Substitutions in a helical minibinder against a Rhodospirillaceae dehydratase

The site on this dehydratase, from a Rhodospirillaceae bacterium, posed a problem of mixed chemistry. Nonpolar, proline-rich loops lay beside a helix bearing histidine and glutamine, and strands presented backbone polar groups and a charged arginine. A binder had to cover the nonpolar surface while compensating for the water it displaced from the polar groups. All structures and effects on binding described here were computed rather than measured.

Target sequence: MKPPILATGAYQDLVPGDKHAFGSYRLDSAEIKEFAARWDPMPVHVDEAAAKASLFGGLTACGTHLLAIRVHLIQAHGVNPYVIASLGYEVKFLKPARSGDLLTLYVECASKRESKSRPGTGIVQLSCTLNNQADETVLSMMDTLMIKKSGK

Starting design, an 87-residue minibinder: SKEDREWLAFLKWVLAALKYMLKLQKRRLKAAKAELKALRGSKKATKKEIEIDELWVASIKEAIKYAKANIKALKKEIKELEKKLAQ

Computed backbone of the complex, before any changes:
């Protein structure tokens, strides 16, 4: 089985419309609390009783935890040597991510274009979603990357 | 060429990163399998909880398969580039 081309390919190898699943990550209550205690210690992320009393009705993962899960799942499937840099991203948090959820990452090549200012590279937009076990999108992200052309 | 030597050095670093990630995923697989076994033995576990953990274990197994294939392909590419530079 070949690694997903979105995880390993040079600019020339990426095709708009290509979409791959990058695996799943199970959210755990202890992890949610540990991550948030360090980085985003709001009661809905660290205190189960307070979270249950809130509008969320239970413990939820903070948004930065979801961003970290995305990076983890991508790297578990490959480190792409042709990616030079992320030029920025836009993220939307669409639904709560809850303890016990199984989050699956999908990545699609949304567009690509050659760079006029930096020959030998191109600009690629990757549409990423994290979906829960009911196939509801909890996070949507557009990531813009500078990617090297292969020397072939 | 200088560019080929720099690329070779970079690919070796990528290979090391892939090997490290594979090691982490193998540890995660072992932990996830142990949790699934405990969950299957529990009288309190629901069928849905067990199914979610089964999917989680399967996803880690798949990531390991991809990582092994990627490492194999990268090792071949590194050897080909080393051979080119030795000419």
């Amino acid at each position: 089985m070949k690694p997903p081309i979105l995880a390993t390919g040079a600019y020339q190898d990426l095709v708009p419309g290509d979409k791959h699943a990058f695996g799943s990550y199970r959210l755990d209550s202890a992890e949610i609390k540990e991550f948030a205690a360090r980085w985003d210690p709001m009661p809905v992320h660290v205190d189960e009783a307070a979270a249950k009393a809130s509008l969320f009705g239970g413990l939820t993962a903070c948004g930065t935890h979801l961003l970290a899960i995305r990076v983890h799942l991508i790297q578990a499937h490959g480190v792409n040597p042709y990616v030079i840099a992320s030029l920025g991203y836009e993220v939307k948090f669409l639904k709560p991510a809850r303890s016990g959820d199984l989050l699956t990452l999908y990545v699609e090549c949304a567009s690509k274009r050659e760079s006029k200012s930096r020959p030998g590279t191109g600009i690629v937009q990757l549409s990423c979603t994290l979906n829960n076990q009911a196939d509801e999108t909890v996070l949507s992200m557009m990531d813009t990357l500078m990617i090297k052309k292969s020397g072939k | 060429s200088k560019e080929d030597r720099e690329w070779l050095a970079f690919l070796k670093w990528v290979l090391a990163a892939l090997k490290y990630m594979l090691k982490l995923q193998k540890r995660r697989l072992k932990a996830a399998k142990a949790e699934l076994k405990a969950l299957r033995g529990s009288k309190k576990a629901t069928k849905k909880e067990i199914e979610i953990d089964e999917l989680w274990v399967a996803s880690i197994k798949e990531a390991i398969k991809y990582a092994k294939a990627n490492i194999k392909a990268l090792k071949k590419e590194i050897k080909e580039l080393e051979k080119k530079l030795a000419q």

The starting design met the target with two helices. On helix 1, W7, F10, L11, V14 and L18 covered the target loop from G78 to Y82, while M21, Q25 and R28 faced the target helix carrying H72, Q75 and A76. Helix 2 ran from the target strands around R26 and L102 to the target's N-terminal loop, and binder residues E35 and D53 both formed salt bridges with target R26. Below, residues belong to the binder unless assigned to the target. Each trial was built on and compared with the current lead, initially the starting design.

Trial 1. The sequence containing Y66N was predicted to bind the target far more loosely. Y66, on helix 2, had rested against target M1, K2, P3, P4 and H77, whereas the variant could not be placed reliably on the target. A short, polar amide probably could not replace the broad surface of the aromatic ring. Y66 was retained.

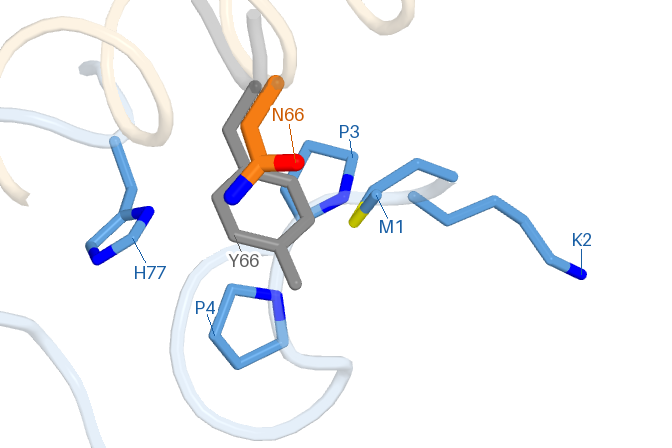
Y66N beside target M1, K2, P3, P4 and H77, with the old side chain in gray, the new one in orange and the target's residues in blue. Only one of the repeated predictions is pictured each time, with dashes for its possible hydrogen bonds; the discussion ignores those that don't recur across predictions.

Trial 2. When L18Y was introduced into the current lead, predicted binding was greatly weakened. L18, on helix 1, had lain against target G78 and V79, and no dependable complex emerged with tyrosine. The larger ring and its hydroxyl may have fitted poorly so near the loop backbone. The substitution was discarded.

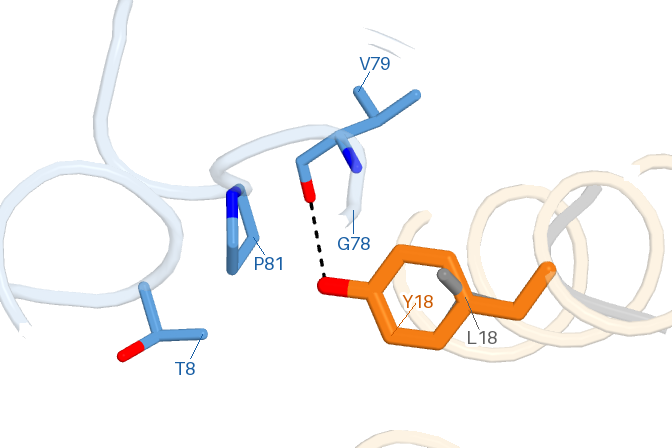
L18Y with target T8, G78, V79 and P81.

Trial 3. The S59H variant showed sharply reduced binding in the prediction. S59, on helix 2, had contacted target G23 and S24 and formed a hydrogen bond to the backbone of the latter. The variant's placement was uncertain, but an imidazole was plausibly too bulky for a position where a small hydroxyl reached the strand. Serine was kept.

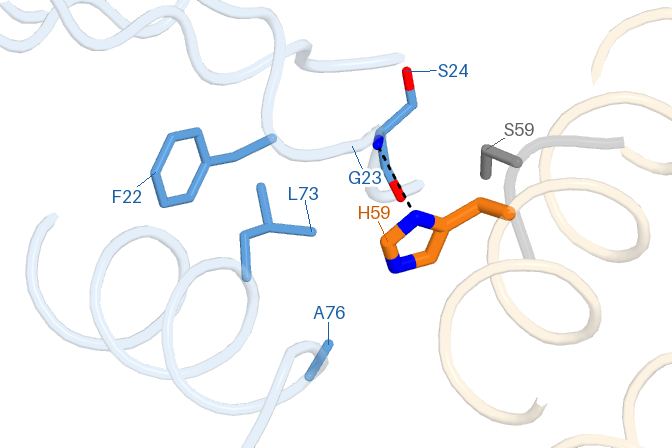
S59H with target F22, G23, S24, L73 and A76.

Trial 4. The sequence containing E62R was computed to bind much more loosely. E62, on helix 2, had only grazed target M1, and arginine found no lasting partner. Elsewhere, L18 lost contact with target V79, Q25 with target A76, and S59 with target G23. Reversing the charge may have shifted how the helices sat, although the local contacts did not explain so large an effect. E62 was retained.

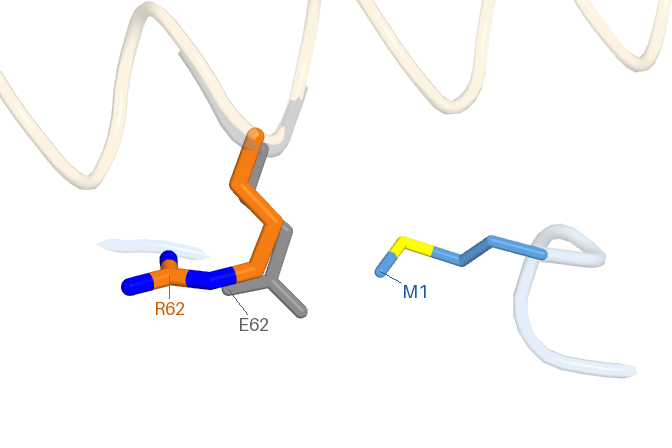
E62R near target M1.

Trial 5. When Y66R was introduced, modelled binding was severely weakened. Tyrosine's packing against the target's N-terminal loop and target H77 gave way to an ill-defined complex. Arginine is long, but also flexible and charged, so this result and Y66N together suggested a need for a flat, largely nonpolar ring. The starting design remained the current lead.

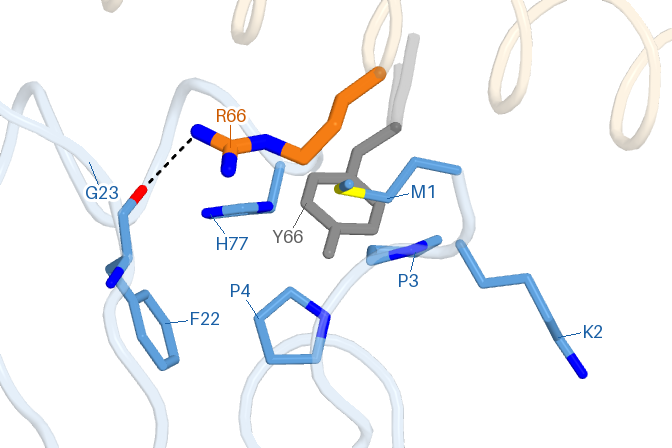
Y66R with target M1 to P4, F22, G23 and H77.

Trial 6. The W56Y variant showed improved predicted binding. At this helix 2 position, tyrosine contacted target Y25, R26 and L102, just as tryptophan had. The gains lay on helix 1, where V14 reached target P81, Q25 formed a hydrogen bond to target H72, and R28 met target Y25. The smaller ring may have preserved the aromatic packing while letting the other helix settle closer. W56Y was carried forward.

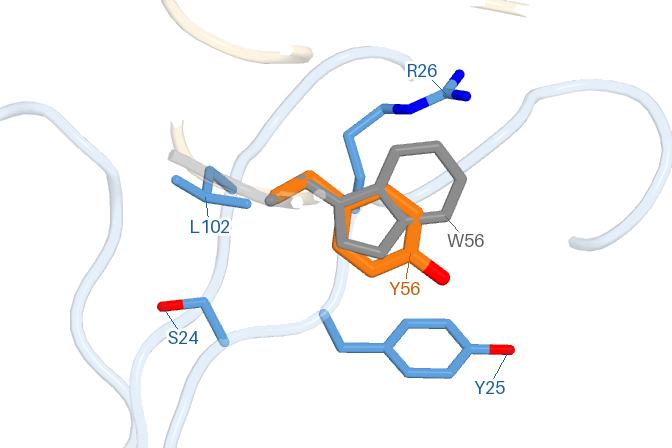
W56Y with target S24, Y25, R26 and L102.

Trial 7. The sequence containing Q25D was expected to bind far more loosely than the current lead. Q25, on helix 1, had touched target A76 as well as hydrogen bonding to target H72, and the variant had no clear binding geometry. Aspartate probably lacked glutamine's reach, and its charge would be costly to bury. Q25 was kept.

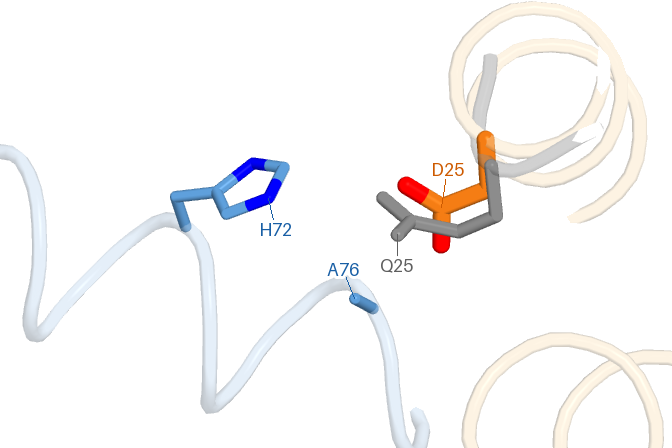
Q25D with target H72 and A76.

Trial 8. When A69R+E77Y was introduced into helix 2, predicted binding was greatly weakened. A69 had sat against target P3, and E77 had formed a hydrogen bond to target Y82. The new contacts could not be assigned with confidence. Crowding at the proline and loss of the hydrogen bond were both possible causes, which the pair did not separate. Neither substitution was kept.

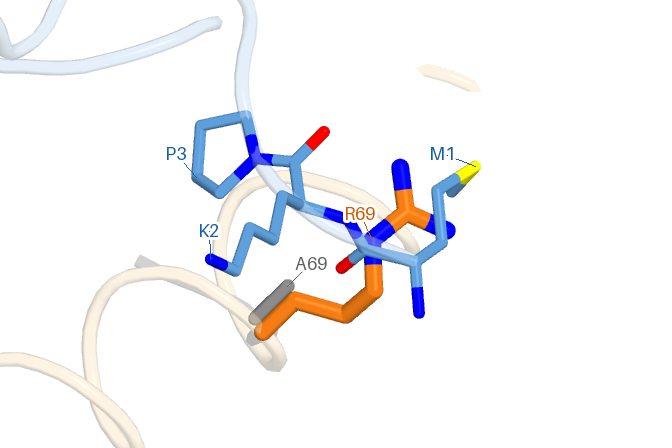
A69R with target M1, K2 and P3, the variant superimposed on the earlier design's pose.

Trial 9. The A67P variant showed much reduced computed binding. A67 had made only marginal contact with target A76, yet the variant could not be positioned reliably. Proline lacks the backbone amide hydrogen that a helix uses, so distortion of helix 2 next to Y66 was a likelier cause than the loss of that contact. Alanine was retained.

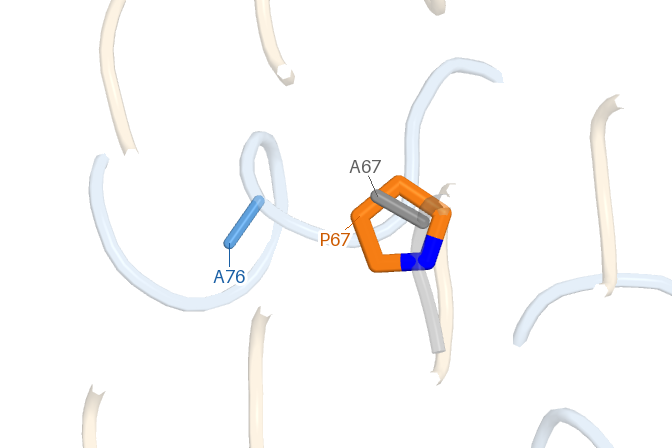
A67P near target A76.

Trial 10. The sequence containing S59Y+A63D was predicted to bind far more loosely. On helix 2, S59 had held its hydrogen bond to the backbone of target S24, and A63 had brushed target A76 and H77. No trustworthy arrangement was found for the variant. The result agreed with the intolerance of bulk suggested by S59H, but a partly buried aspartate could also have contributed. Both substitutions were dropped.

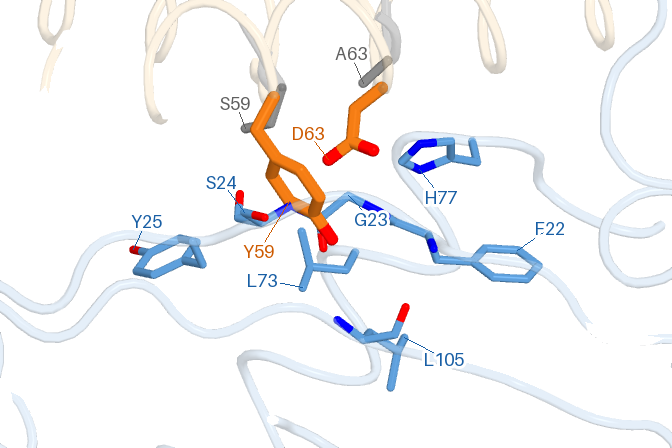
S59Y+A63D overlaid on the earlier design's pose, with target F22 to Y25, L73, H77 and L105.

Trial 11. When Q25Y+L55G was introduced, modelled binding was strongly weakened. Q25 had engaged target H72 and A76, and L55 had covered target L102, but the variant's contacts remained unresolved. Tyrosine may have crowded the target helix, while glycine removed a nonpolar side chain and may have loosened helix 2. Their separate effects were unknown, and the current lead was unchanged.

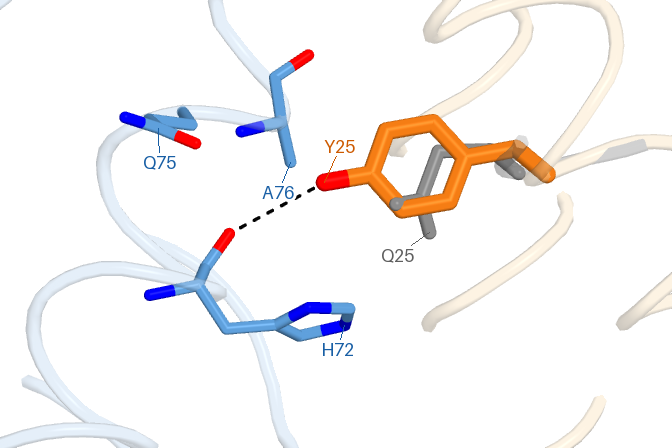
Q25Y with target H72, Q75 and A76.

Trial 12. The M21R+N70H variant showed improved binding in the prediction. On helix 1, R21 kept methionine's contact with target Q75 and added a hydrogen bond to it. On helix 2, H70 kept asparagine's contact with target P3, extended to target T8, G78 and V79, and formed a hydrogen bond to the backbone of that valine. A63 also settled against target A76, and Y66 against target H20. In exchange, Q25 lost its hydrogen bond to target H72, R28 its packing with target Y25, and I52 a contact with target Q133. Both new side chains combined packing with a polar interaction, which probably outweighed these losses, although neither could be credited alone. Both joined W56Y in the current lead.

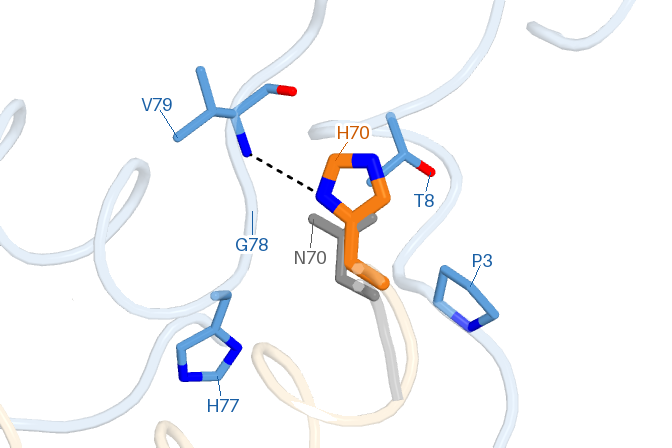
N70H with target P3, T8, H77, G78 and V79.

Trial 13. The sequence containing Q25S+Y56R was computed to bind much more loosely. Q25 had contacted target A76, and Y56 had lain across target Y25, R26 and L102, whereas the variant adopted no convincing orientation. Serine may have been too short, and arginine would have replaced a ring with a positive charge beside target R26. Either could have been responsible, and the pair was discarded.

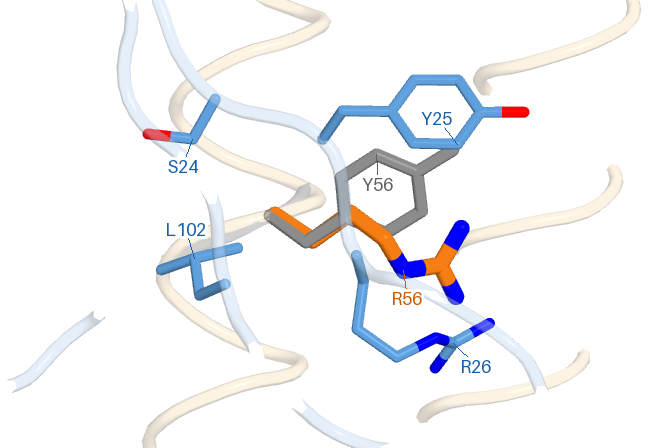
Y56R with target S24, Y25, R26 and L102, the variant placed on the earlier design's pose.

Trial 14. When A69M was introduced into helix 2, predicted binding was greatly weakened. Methionine retained alanine's contact with target P3 and also reached target M1 and K2, while I52 regained target Q133. However, Y66 parted from target H20, and H70 lost its hydrogen bond to the backbone of target V79. The added bulk appeared to gain peripheral contact at the expense of more valuable interactions nearby. A69 was kept.

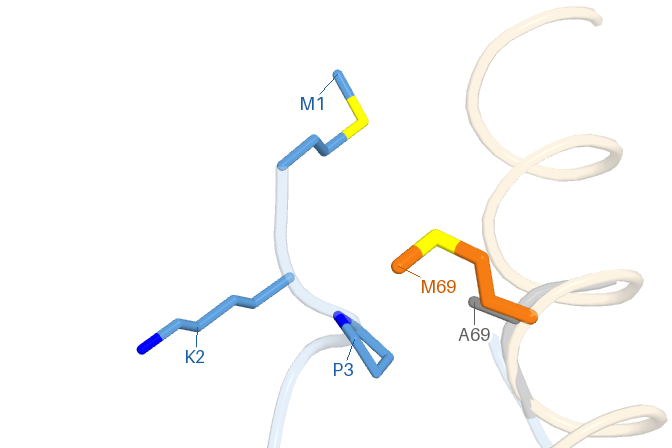
A69M with target M1, K2 and P3.

Trial 15. The F10I variant showed improved computed binding. On helix 1, isoleucine lay against target P81, as phenylalanine had. Elsewhere, I52 gained contact with target Q133, and E77 lost its hydrogen bond to target Y82. A compact, branched side chain may have fitted the proline better, but the contacts offered no clear explanation. F10I was carried forward.

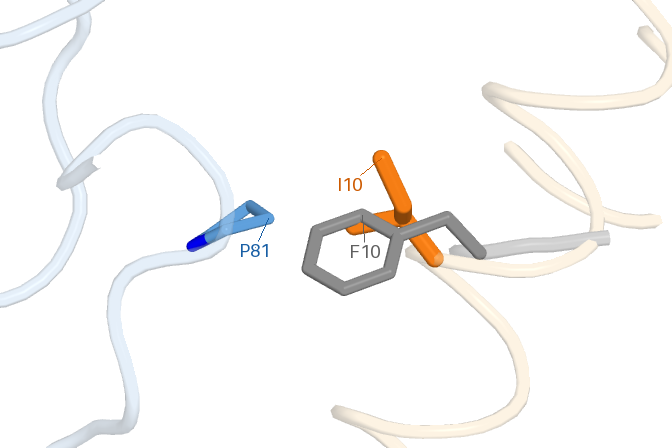
F10I beside target P81.

Trial 16. The sequence containing W7L+Y56Q was predicted to bind far more loosely. On helix 1, W7 had covered target P81 and Y82, whereas leucine scarcely reached the latter. On helix 2, Y56 had spanned target S24, Y25, R26 and L102, whereas glutamine kept only target R26, adding a hydrogen bond to its backbone. I52 also lost target Q133. The new bond apparently could not offset the lost aromatic surface, though the share of each position was unresolved. Neither substitution was kept.

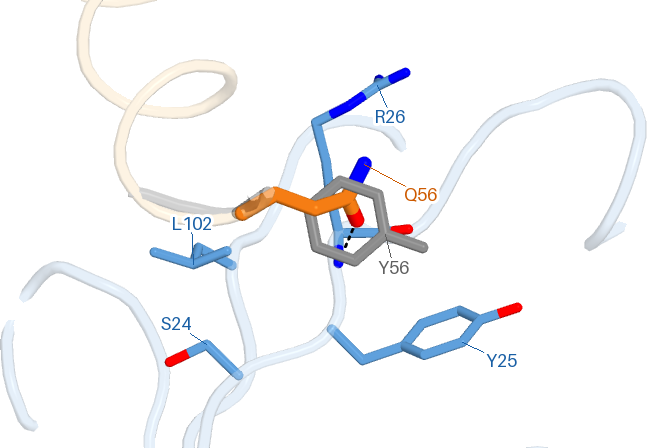
Y56Q with target S24, Y25, R26 and L102.

The best design overall carried F10I+M21R+W56Y+N70H. It was predicted to bind far better than the starting design, and its interface was modelled with confidence.

Final sequence: SKEDREWLAILKWVLAALKYRLKLQKRRLKAAKAELKALRGSKKATKKEIEIDELYVASIKEAIKYAKAHIKALKKEIKELEKKLAQ

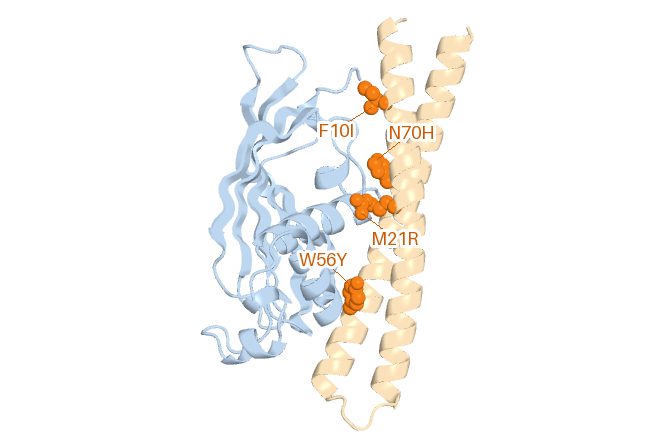
The whole final complex, with the target in pale blue, the binder in pale orange and the side chains that differ from the start as orange spheres.

Overall, the predictions favored nonpolar cover for the target loop from V79 to Y82, supplied by W7, I10, L11, V14 and L18, with aliphatic side chains preferred to the aromatic ones compared at positions 10 and 18. They favored tyrosine at position 66, against the target's N-terminal loop, and at position 56, where it joined I52 and L55 around target L102. The preferred polar residues had well-placed partners: a small S59 for the backbone of target S24 and, tested only together, R21 for target Q75 and H70 for the backbone of target V79. Glutamine remained the best choice tried at position 25, while E35 and D53, never varied, kept their salt bridges with target R26.

The predictions disfavored added bulk at positions 18, 59 and 69, loss of the ring at position 66, aspartate at position 25, charge reversal at position 62 and proline within helix 2. Nonaromatic residues at positions 7 and 56 also fared poorly, although they were tried only in paired substitutions. New contacts alone did not ensure better predicted binding, which appeared to depend on side chains fitting their own sites without displacing their neighbors.